Interviewer: D67 catches the eye first: an acidic side chain on an exposed loop, with proline and alanine for neighbours. It belongs to 2-dehydropantoate 2-reductase from Eubacteriales, an enzyme of vitamin B5 synthesis, shown here perhaps as a single domain.
Target sequence: MKILVYGAGVLGCNLARNLLLAGKNVTLLARGNWAAEIRRNGLRIKDKFSLRTSVSRIPVVTELAPDAMYDVIFVVLRYTQLDSALDTLRANRTKNIVFVGNNVQAIPRT
The binder is an antibody Fv, numbered sequentially along each chain.
Starting heavy-chain and light-chain: VH: QVQLQQPGAELVKPGASVKVSCKASGYDFTREIIYWVKQRPGQGLEWIGRIYPLNGWTNYNQKFKGKATLTVDKSSSTAYMQLSSLTSEDSAVYYCAIGNRDIPRVLAYWGQGTSVTVSS VL: DIVMTQSQKFMSTSVGDRVSVTCKASQNIGNDLAWYQQKPGQSPKALIYSASNRFSGVPDRFTGSGSGTDFTLTISNVQSEDLAEYFCQQYYDTPFTFGAGTKLELK

Predicted structure:
Amino acid sequence: MKILVYGAGVLGCNLARNLLLAGKNVTLLARGNWAAEIRRNGLRIKDKFSLRTSVSRIPVVTELAPDAMYDVIFVVLRYTQLDSALDTLRANRTKNIVFVGNNVQAIPRT
Amino acid sequence: QVQLQQPGAELVKPGASVKVSCKASGYDFTREIIYWVKQRPGQGLEWIGRIYPLNGWTNYNQKFKGKATLTVDKSSSTAYMQLSSLTSEDSAVYYCAIGNRDIPRVLAYWGQGTSVTVSS
Amino acid sequence: DIVMTQSQKFMSTSVGDRVSVTCKASQNIGNDLAWYQQKPGQSPKALIYSASNRFSGVPDRFTGSGSGTDFTLTISNVQSEDLAEYFCQQYYDTPFTFGAGTKLELK
Repeated sequence: MKILVYGAGVLGCNLARNLLLAGKNVTLLARGNWAAEIRRNGLRIKDKFSLRTSVSRIPVVTELAPDAMYDVIFVVLRYTQLDSALDTLRANRTKNIVFVGNNVQAIPRT
Repeated sequence: QVQLQQPGAELVKPGASVKVSCKASGYDFTREIIYWVKQRPGQGLEWIGRIYPLNGWTNYNQKFKGKATLTVDKSSSTAYMQLSSLTSEDSAVYYCAIGNRDIPRVLAYWGQGTSVTVSS
Repeated sequence: DIVMTQSQKFMSTSVGDRVSVTCKASQNIGNDLAWYQQKPGQSPKALIYSASNRFSGVPDRFTGSGSGTDFTLTISNVQSEDLAEYFCQQYYDTPFTFGAGTKLELK
């Protein structure tokens, strides 16, 4: 089962880390310097209770290619970012797209 | 029936450019990514890049950045690959190809190939 | 770049034999591997996707196996029309890369 987490904010990074720890095949979509940081140093999340930083090696992509195939995409974006991503999501052929956060938007046509 | 039509041969001089065409038919041209592949005689295949005709999105093998430029003309259902600053190392057969609906990254339909010869 | 290694450039076989073409990836690519057949003067033809799934119209004697880094294309009951060059390709990460090919010849 191939999973994409679309969005590398706080919620997206935590979701991706938790999926990775559960043994899932997960890729994180991140952009700019944040993507470079994760590729170089891993996905670093500070545990509030232990004060330790977890470091996870995770594949990172900087865009969703139209020919990329996932079994599910978790869209973890603020509502202000979602409209700009819809054309990209519609261009991709992944059938199972789950919107995480505020509200479920229209499901891309299959 | 899916078809990708390419010219058979192009003879070009060193330092010039060439634009290889790929005319598509038998499917919705805007909905399939077009891939370009280089094959030198007796050697393996090299992936050059891909273009999504719907929106013009491209992605290149870093080895071919600055060498190859991919474009489409949606009105004629034709994809183009331009090779610039030609040298003898650019002499090869060049293919355009597309995937199928279920596995777009696996090249199910291929053009006949264009033999580009860079004369010295 | 992910390097795809086909260690045998040539393989000799006879009609009716079983032959295996190997392909090794320089890193784990899961099942994101395809096999292609190319006959002289022709474009490549896709045979196998996802390491083990045959395309429609590909004879049962073509079997793909393996995952991760080690992959095999097996041709059972080789026929004269199977004389061709065989390439593996990974599509896990860009650039998508091909093996150098294995040419199958009759003894």
How does the starting design meet D67?

Designer: With charge, mostly. Heavy-chain R50 in CDR-H2 and R105 in CDR-H3 both form salt bridges with D67, and heavy-chain Y35 in CDR-H1 hydrogen-bonds to it. Nearby, heavy-chain E32 pairs with the target's R93, while W57 lies against E63, A65 and P66. The light-chain adds little beyond D32, which pairs with the target's K2. Every structure here, and every effect on binding, comes from a prediction model's scoring of the interface, not from an experiment.

Interviewer: Take heavy-chain I33V first. I33 sits in CDR-H1, against the target's P66 and D67. What does the substitution do?

Designer: It is predicted to boost binding, so V33 joins the running best. The contacts don't explain why: V33 still packs on D67 but no longer on P66. Perhaps the slightly smaller side chain simply fits better in this spot, while staying hydrophobic.

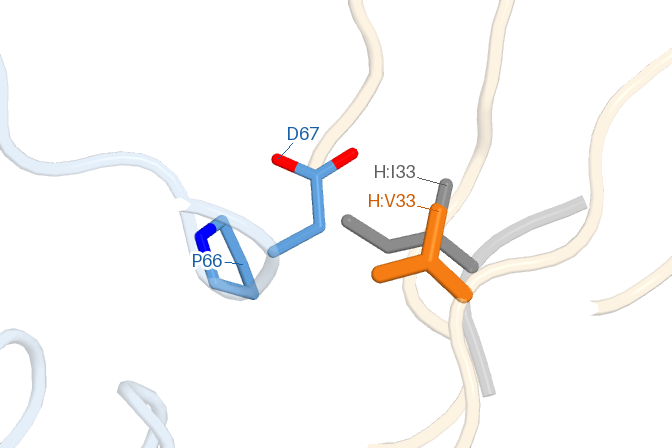
Heavy-chain I33V, with the old side chain in gray, the new one in orange and the target's P66 and D67 in blue. The close-ups each come from a single predicted structure, whose polar contacts are dashed; the text goes by what most predictions agree on, which may be fewer bonds.

Interviewer: The same position again: heavy-chain V33N, which swaps a hydrophobic side chain for a polar one of similar size.

Designer: The modelled interface deteriorates sharply, and V33 stays. V33 packs on D67, but with N33 the model cannot settle on a trustworthy arrangement, so there are no new contacts to read. A likely reason is that a polar amide is poorly suited to a place where valine and isoleucine are both accepted.

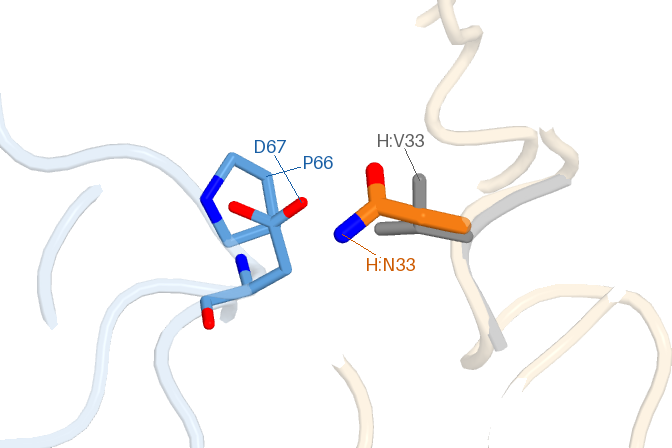
Heavy-chain V33N laid onto the earlier design's pose, near the target's P66 and D67.

Interviewer: Over to the light-chain, and N28L in CDR-L1. N28 has no steady contact with the target. Does a greasy side chain find one?

Designer: No, and predicted binding is about the same. L28 has no steady partner either, which fits the lack of effect. The substitution is not carried forward.

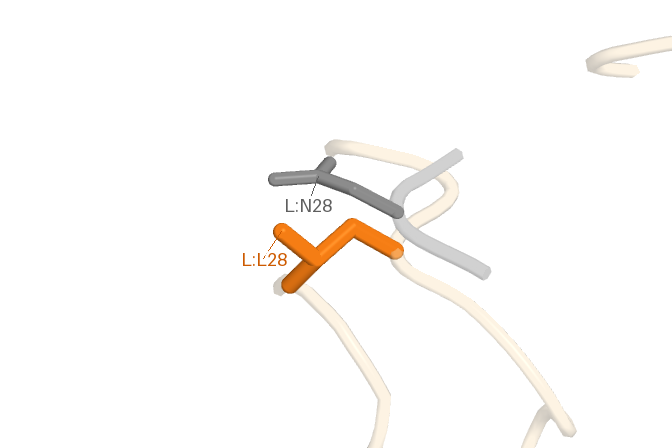
Light-chain N28L, with no target residue close enough to be drawn.

Interviewer: Back to D67, then. Heavy-chain R105T removes one of the two arginines that pair with it.

Designer: The predicted effect is negative, so R105 stays. R105 makes a salt bridge with D67, hydrogen-bonds to its backbone and also packs on A68. T105 only packs on D67. Threonine is shorter and uncharged, so the loss of the charge pairing probably accounts for the drop.

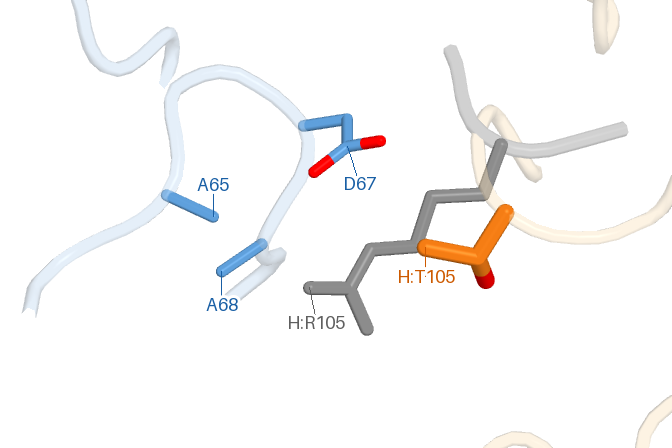
Heavy-chain R105T, beside the target's A65, D67 and A68.

Interviewer: Now three light-chain substitutions together: N28L again, with Y92L and D93E in CDR-L3. None of the three original residues holds a steady contact.

Designer: Together they are predicted to boost binding, and the triple mutant becomes the running best. L28 now packs on R57, I58 and P59, and L92 on P59 and V61. E93 forms a salt bridge with R39, hydrogen-bonds to T62 and packs on V61. On the heavy-chain, R50 gains a salt bridge with E63 while W57 lets go of that residue. The gain plausibly comes from pairing hydrophobic with hydrophobic and acid with base, but this mutant cannot say which substitution matters most.

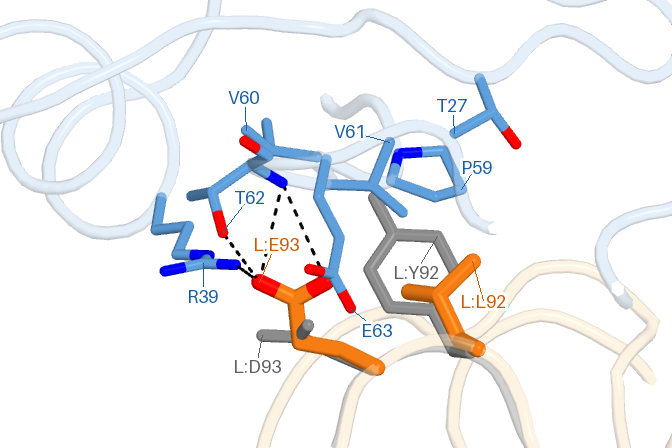
Light-chain Y92L and D93E, with the old binder laid onto the new pose, near the target's T27, R39, P59, V60, V61, T62 and E63.

Interviewer: One way to probe that is light-chain L28N, which restores the original residue while L92 and E93 stay.

Designer: Predicted binding falls a long way, so L28 stays. N28 keeps its packing on P59 but loses R57 and I58. This isolates the position: leucine matters once L92 and E93 are present, though it did nothing measurable by itself in the earlier background. Lost hydrophobic contact is the probable cause.

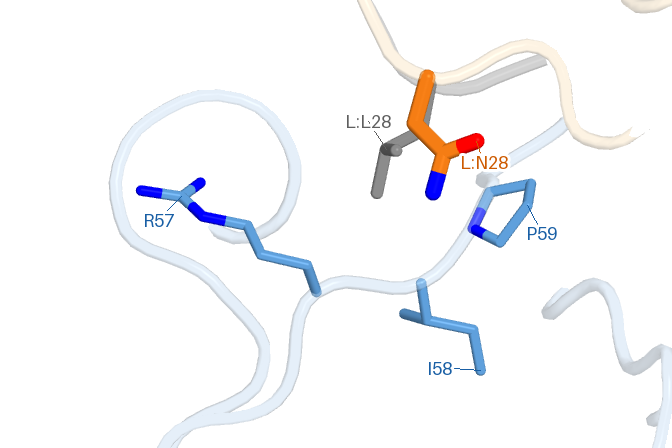
Light-chain L28N, near the target's R57, I58 and P59.

Interviewer: What about L28N in the light-chain combined with heavy-chain R105G, which leaves position 105 with no side chain to speak of?

Designer: The double mutant is also predicted to be far weaker, and the running best is unchanged. G105 has no steady contact, so the salt bridge with D67 goes. N28 hydrogen-bonds to the backbone of R57 and still packs on I58 and P59. Elsewhere, heavy-chain Y52 picks up D67, but E32 loses R93, and V33 and Y35 lose D67. Since L28N alone already costs a great deal, the share due to R105G stays unknown.

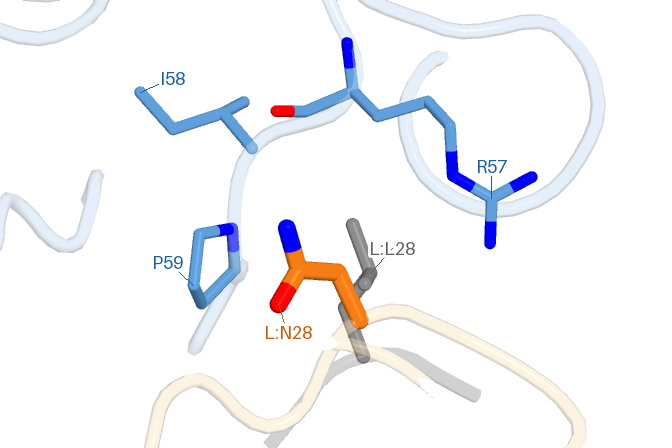
Light-chain L28N from the double mutant, near the target's R57, I58 and P59.

Interviewer: Heavy-chain R31P, in CDR-H1, puts a rigid, uncharged residue where an arginine sits close to the target's R93.

Designer: The modelled interface improves, and P31 enters the running best. R31 makes only marginal contact with R93, whereas the backbone of P31 hydrogen-bonds to it. Removing a positive charge from the neighbourhood of another may also help.

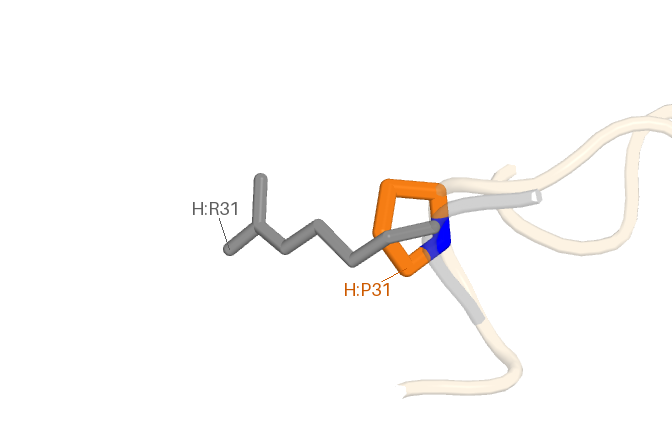
Heavy-chain R31P, with no target residue close enough to be drawn.

Interviewer: Next come three heavy-chain substitutions at once: P31G, Y52F and R105N.

Designer: Predicted binding drops heavily, and all three are dropped. G31 loses the backbone hydrogen bond to R93. F52 keeps P66 and adds D67. N105 gives up the salt bridge and only grazes D67 and A68. In the light-chain, L92 also loses P59. Losing the charge at 105 is a reasonable suspect, but the three cannot be separated.

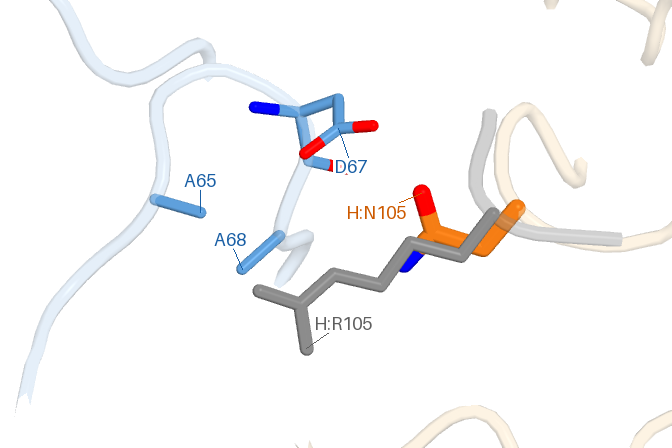
Heavy-chain R105N, near the target's A65, D67 and A68.

Interviewer: And heavy-chain Y35N together with light-chain G30A? Y35 touches D67, while G30 lies near P59.

Designer: The pair is predicted to diminish binding, so neither is kept. N35 has no steady contact, where Y35 both hydrogen-bonds to D67 and packs on it. V33 loses D67 as well, and R50 loses its packing there and its salt bridge with E63. A30 does gain packing on P59. The smaller N35 may be what loosens the grip around D67, though the pairing leaves that unproven.

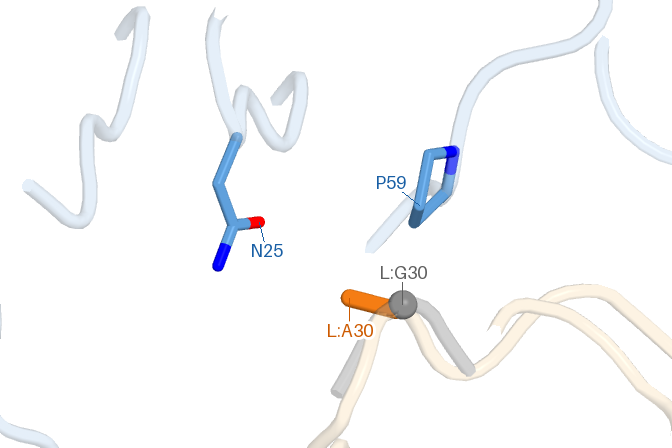
Light-chain G30A, near the target's N25 and P59.

Interviewer: Light-chain N31Y places a large aromatic ring in CDR-L1, close to the target's N25.

Designer: It makes almost no difference to predicted binding, and N31 remains. Y31 does pack on N25, where N31 only brushes it, so one extra contact is not enough to shift the prediction.

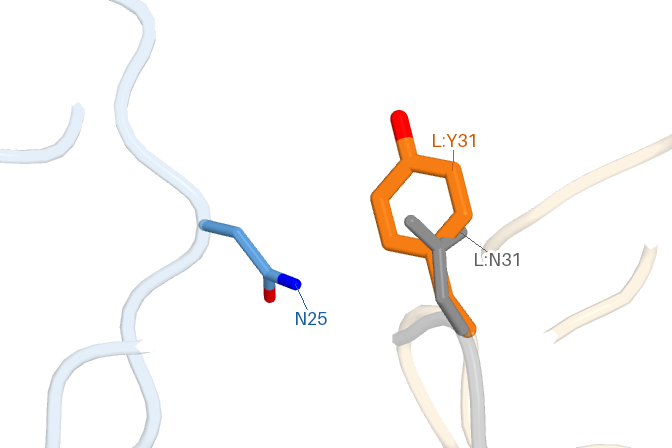
Light-chain N31Y, beside the target's N25.

Interviewer: Heavy-chain Y52L swaps an aromatic side chain in CDR-H2 for a smaller aliphatic one.

Designer: Predicted binding hardly moves, and Y52 is retained. Both residues pack on P66, which suggests that a hydrophobic surface is enough there and an aromatic ring is not essential.

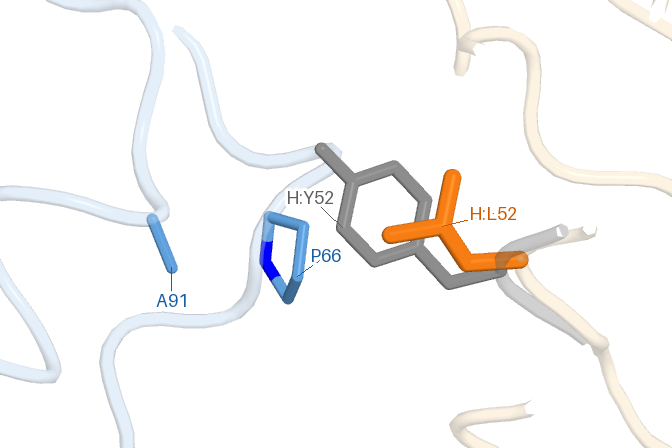
Heavy-chain Y52L, near the target's P66 and A91.

Interviewer: N31Y returns, this time with two heavy-chain substitutions that alter charge: G56D in CDR-H2 and D102R in CDR-H3.

Designer: The triple mutant is level with the running best, which stands. Y31 again packs on N25. Position 56 has no steady contact before or after, and 102 stays at the edge of M69. With so little changed at the interface, a flat result is unsurprising.

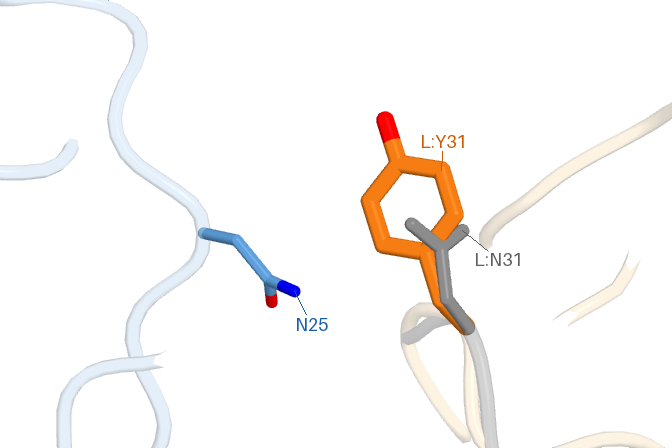
Light-chain N31Y from the triple mutant, beside the target's N25.

Interviewer: Then light-chain N31Y with T94S, a small trim in CDR-L3 near E63.

Designer: This pair is predicted to boost binding, and both substitutions join the running best. Y31 packs on N25 as before, and S94 touches E63 as lightly as T94 does. The contacts don't explain the gain. N31Y alone is neutral, so T94S or the combination may matter, but T94S is never tested by itself.

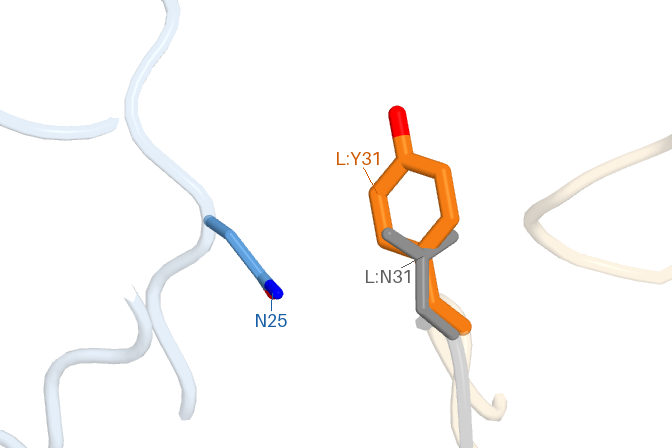
Light-chain N31Y from the double mutant, beside the target's N25.

Interviewer: Heavy-chain R105T gets a second look, now in this changed background.

Designer: This time predicted binding is about the same, and R105 is kept. T105 still packs on D67 but loses the salt bridge and A68, while P104 loses D67 and light-chain E93 loses its packing on T62. Perhaps the stronger light-chain contacts make this arginine less critical than it was.

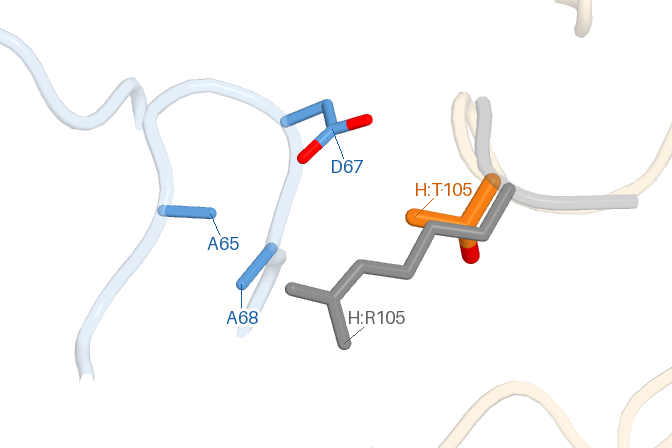
Heavy-chain R105T in the later background, beside the target's A65, D67 and A68.

Interviewer: And light-chain L28N, Y31N and E93S, all together?

Designer: The predicted effect is negative, and the running best holds. N28 hydrogen-bonds to the backbone of R57 and packs on P59, but loses I58. N31 only skims N25. S93 gives up the salt bridge with R39 and its contacts with V61 and T62. Less hydrophobic contact and a lost charge pair both fit the decline, with no way to divide it between them.

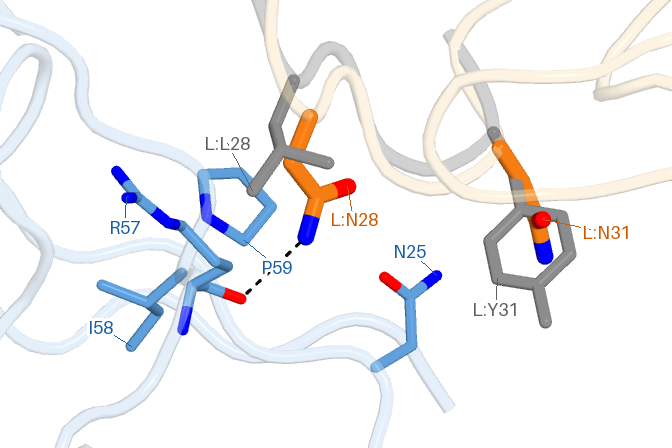
Light-chain L28N and Y31N, near the target's N25, R57, I58 and P59.

Interviewer: So which design stands at the end?

Designer: The N31Y plus T94S mutant is the overall best, predicted to be far better than the start. It carries R31P and I33V in the heavy-chain, and N28L, N31Y, Y92L, D93E and T94S in the light-chain.
Final heavy-chain and light-chain: VH: QVQLQQPGAELVKPGASVKVSCKASGYDFTPEVIYWVKQRPGQGLEWIGRIYPLNGWTNYNQKFKGKATLTVDKSSSTAYMQLSSLTSEDSAVYYCAIGNRDIPRVLAYWGQGTSVTVSS VL: DIVMTQSQKFMSTSVGDRVSVTCKASQLIGYDLAWYQQKPGQSPKALIYSASNRFSGVPDRFTGSGSGTDFTLTISNVQSEDLAEYFCQQYLESPFTFGAGTKLELK

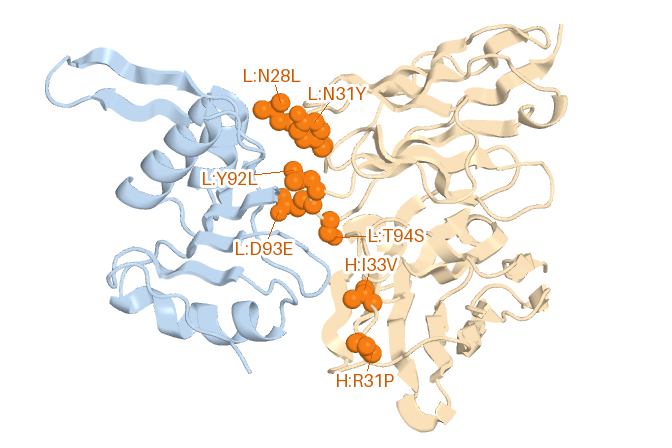
The whole final complex, target in pale blue and binder in pale orange, with the side chains that differ from the start as orange spheres.

Interviewer: What does this target want from a binder?

Designer: The predictions favor two anchored patches. Around D67, they favor positive charge and a tyrosine: heavy-chain R50 and Y35 hold it in the final model, though R50 is never varied and Y35 only alongside another substitution. R105 is the safe choice at its position, yet threonine costs binding in one background and almost nothing in another. Heavy-chain 33 wants a compact hydrophobic residue, valine over isoleucine, and asparagine is to be avoided. At 31, proline beats arginine beside R93. At 52, leucine serves as well as tyrosine against P66.

The second patch belongs to the light-chain. Position 28 wants leucine against R57, I58 and P59, but only with L92 and E93 in place; going back to asparagine there is costly. L92 suits P59 and V61, and E93 suits R39 and T62, although neither is tested alone. Y31 reaches N25 without a clear benefit of its own. The broad caution is to avoid polar residues in the hydrophobic spots, and to be wary of giving up charges that face an opposite charge.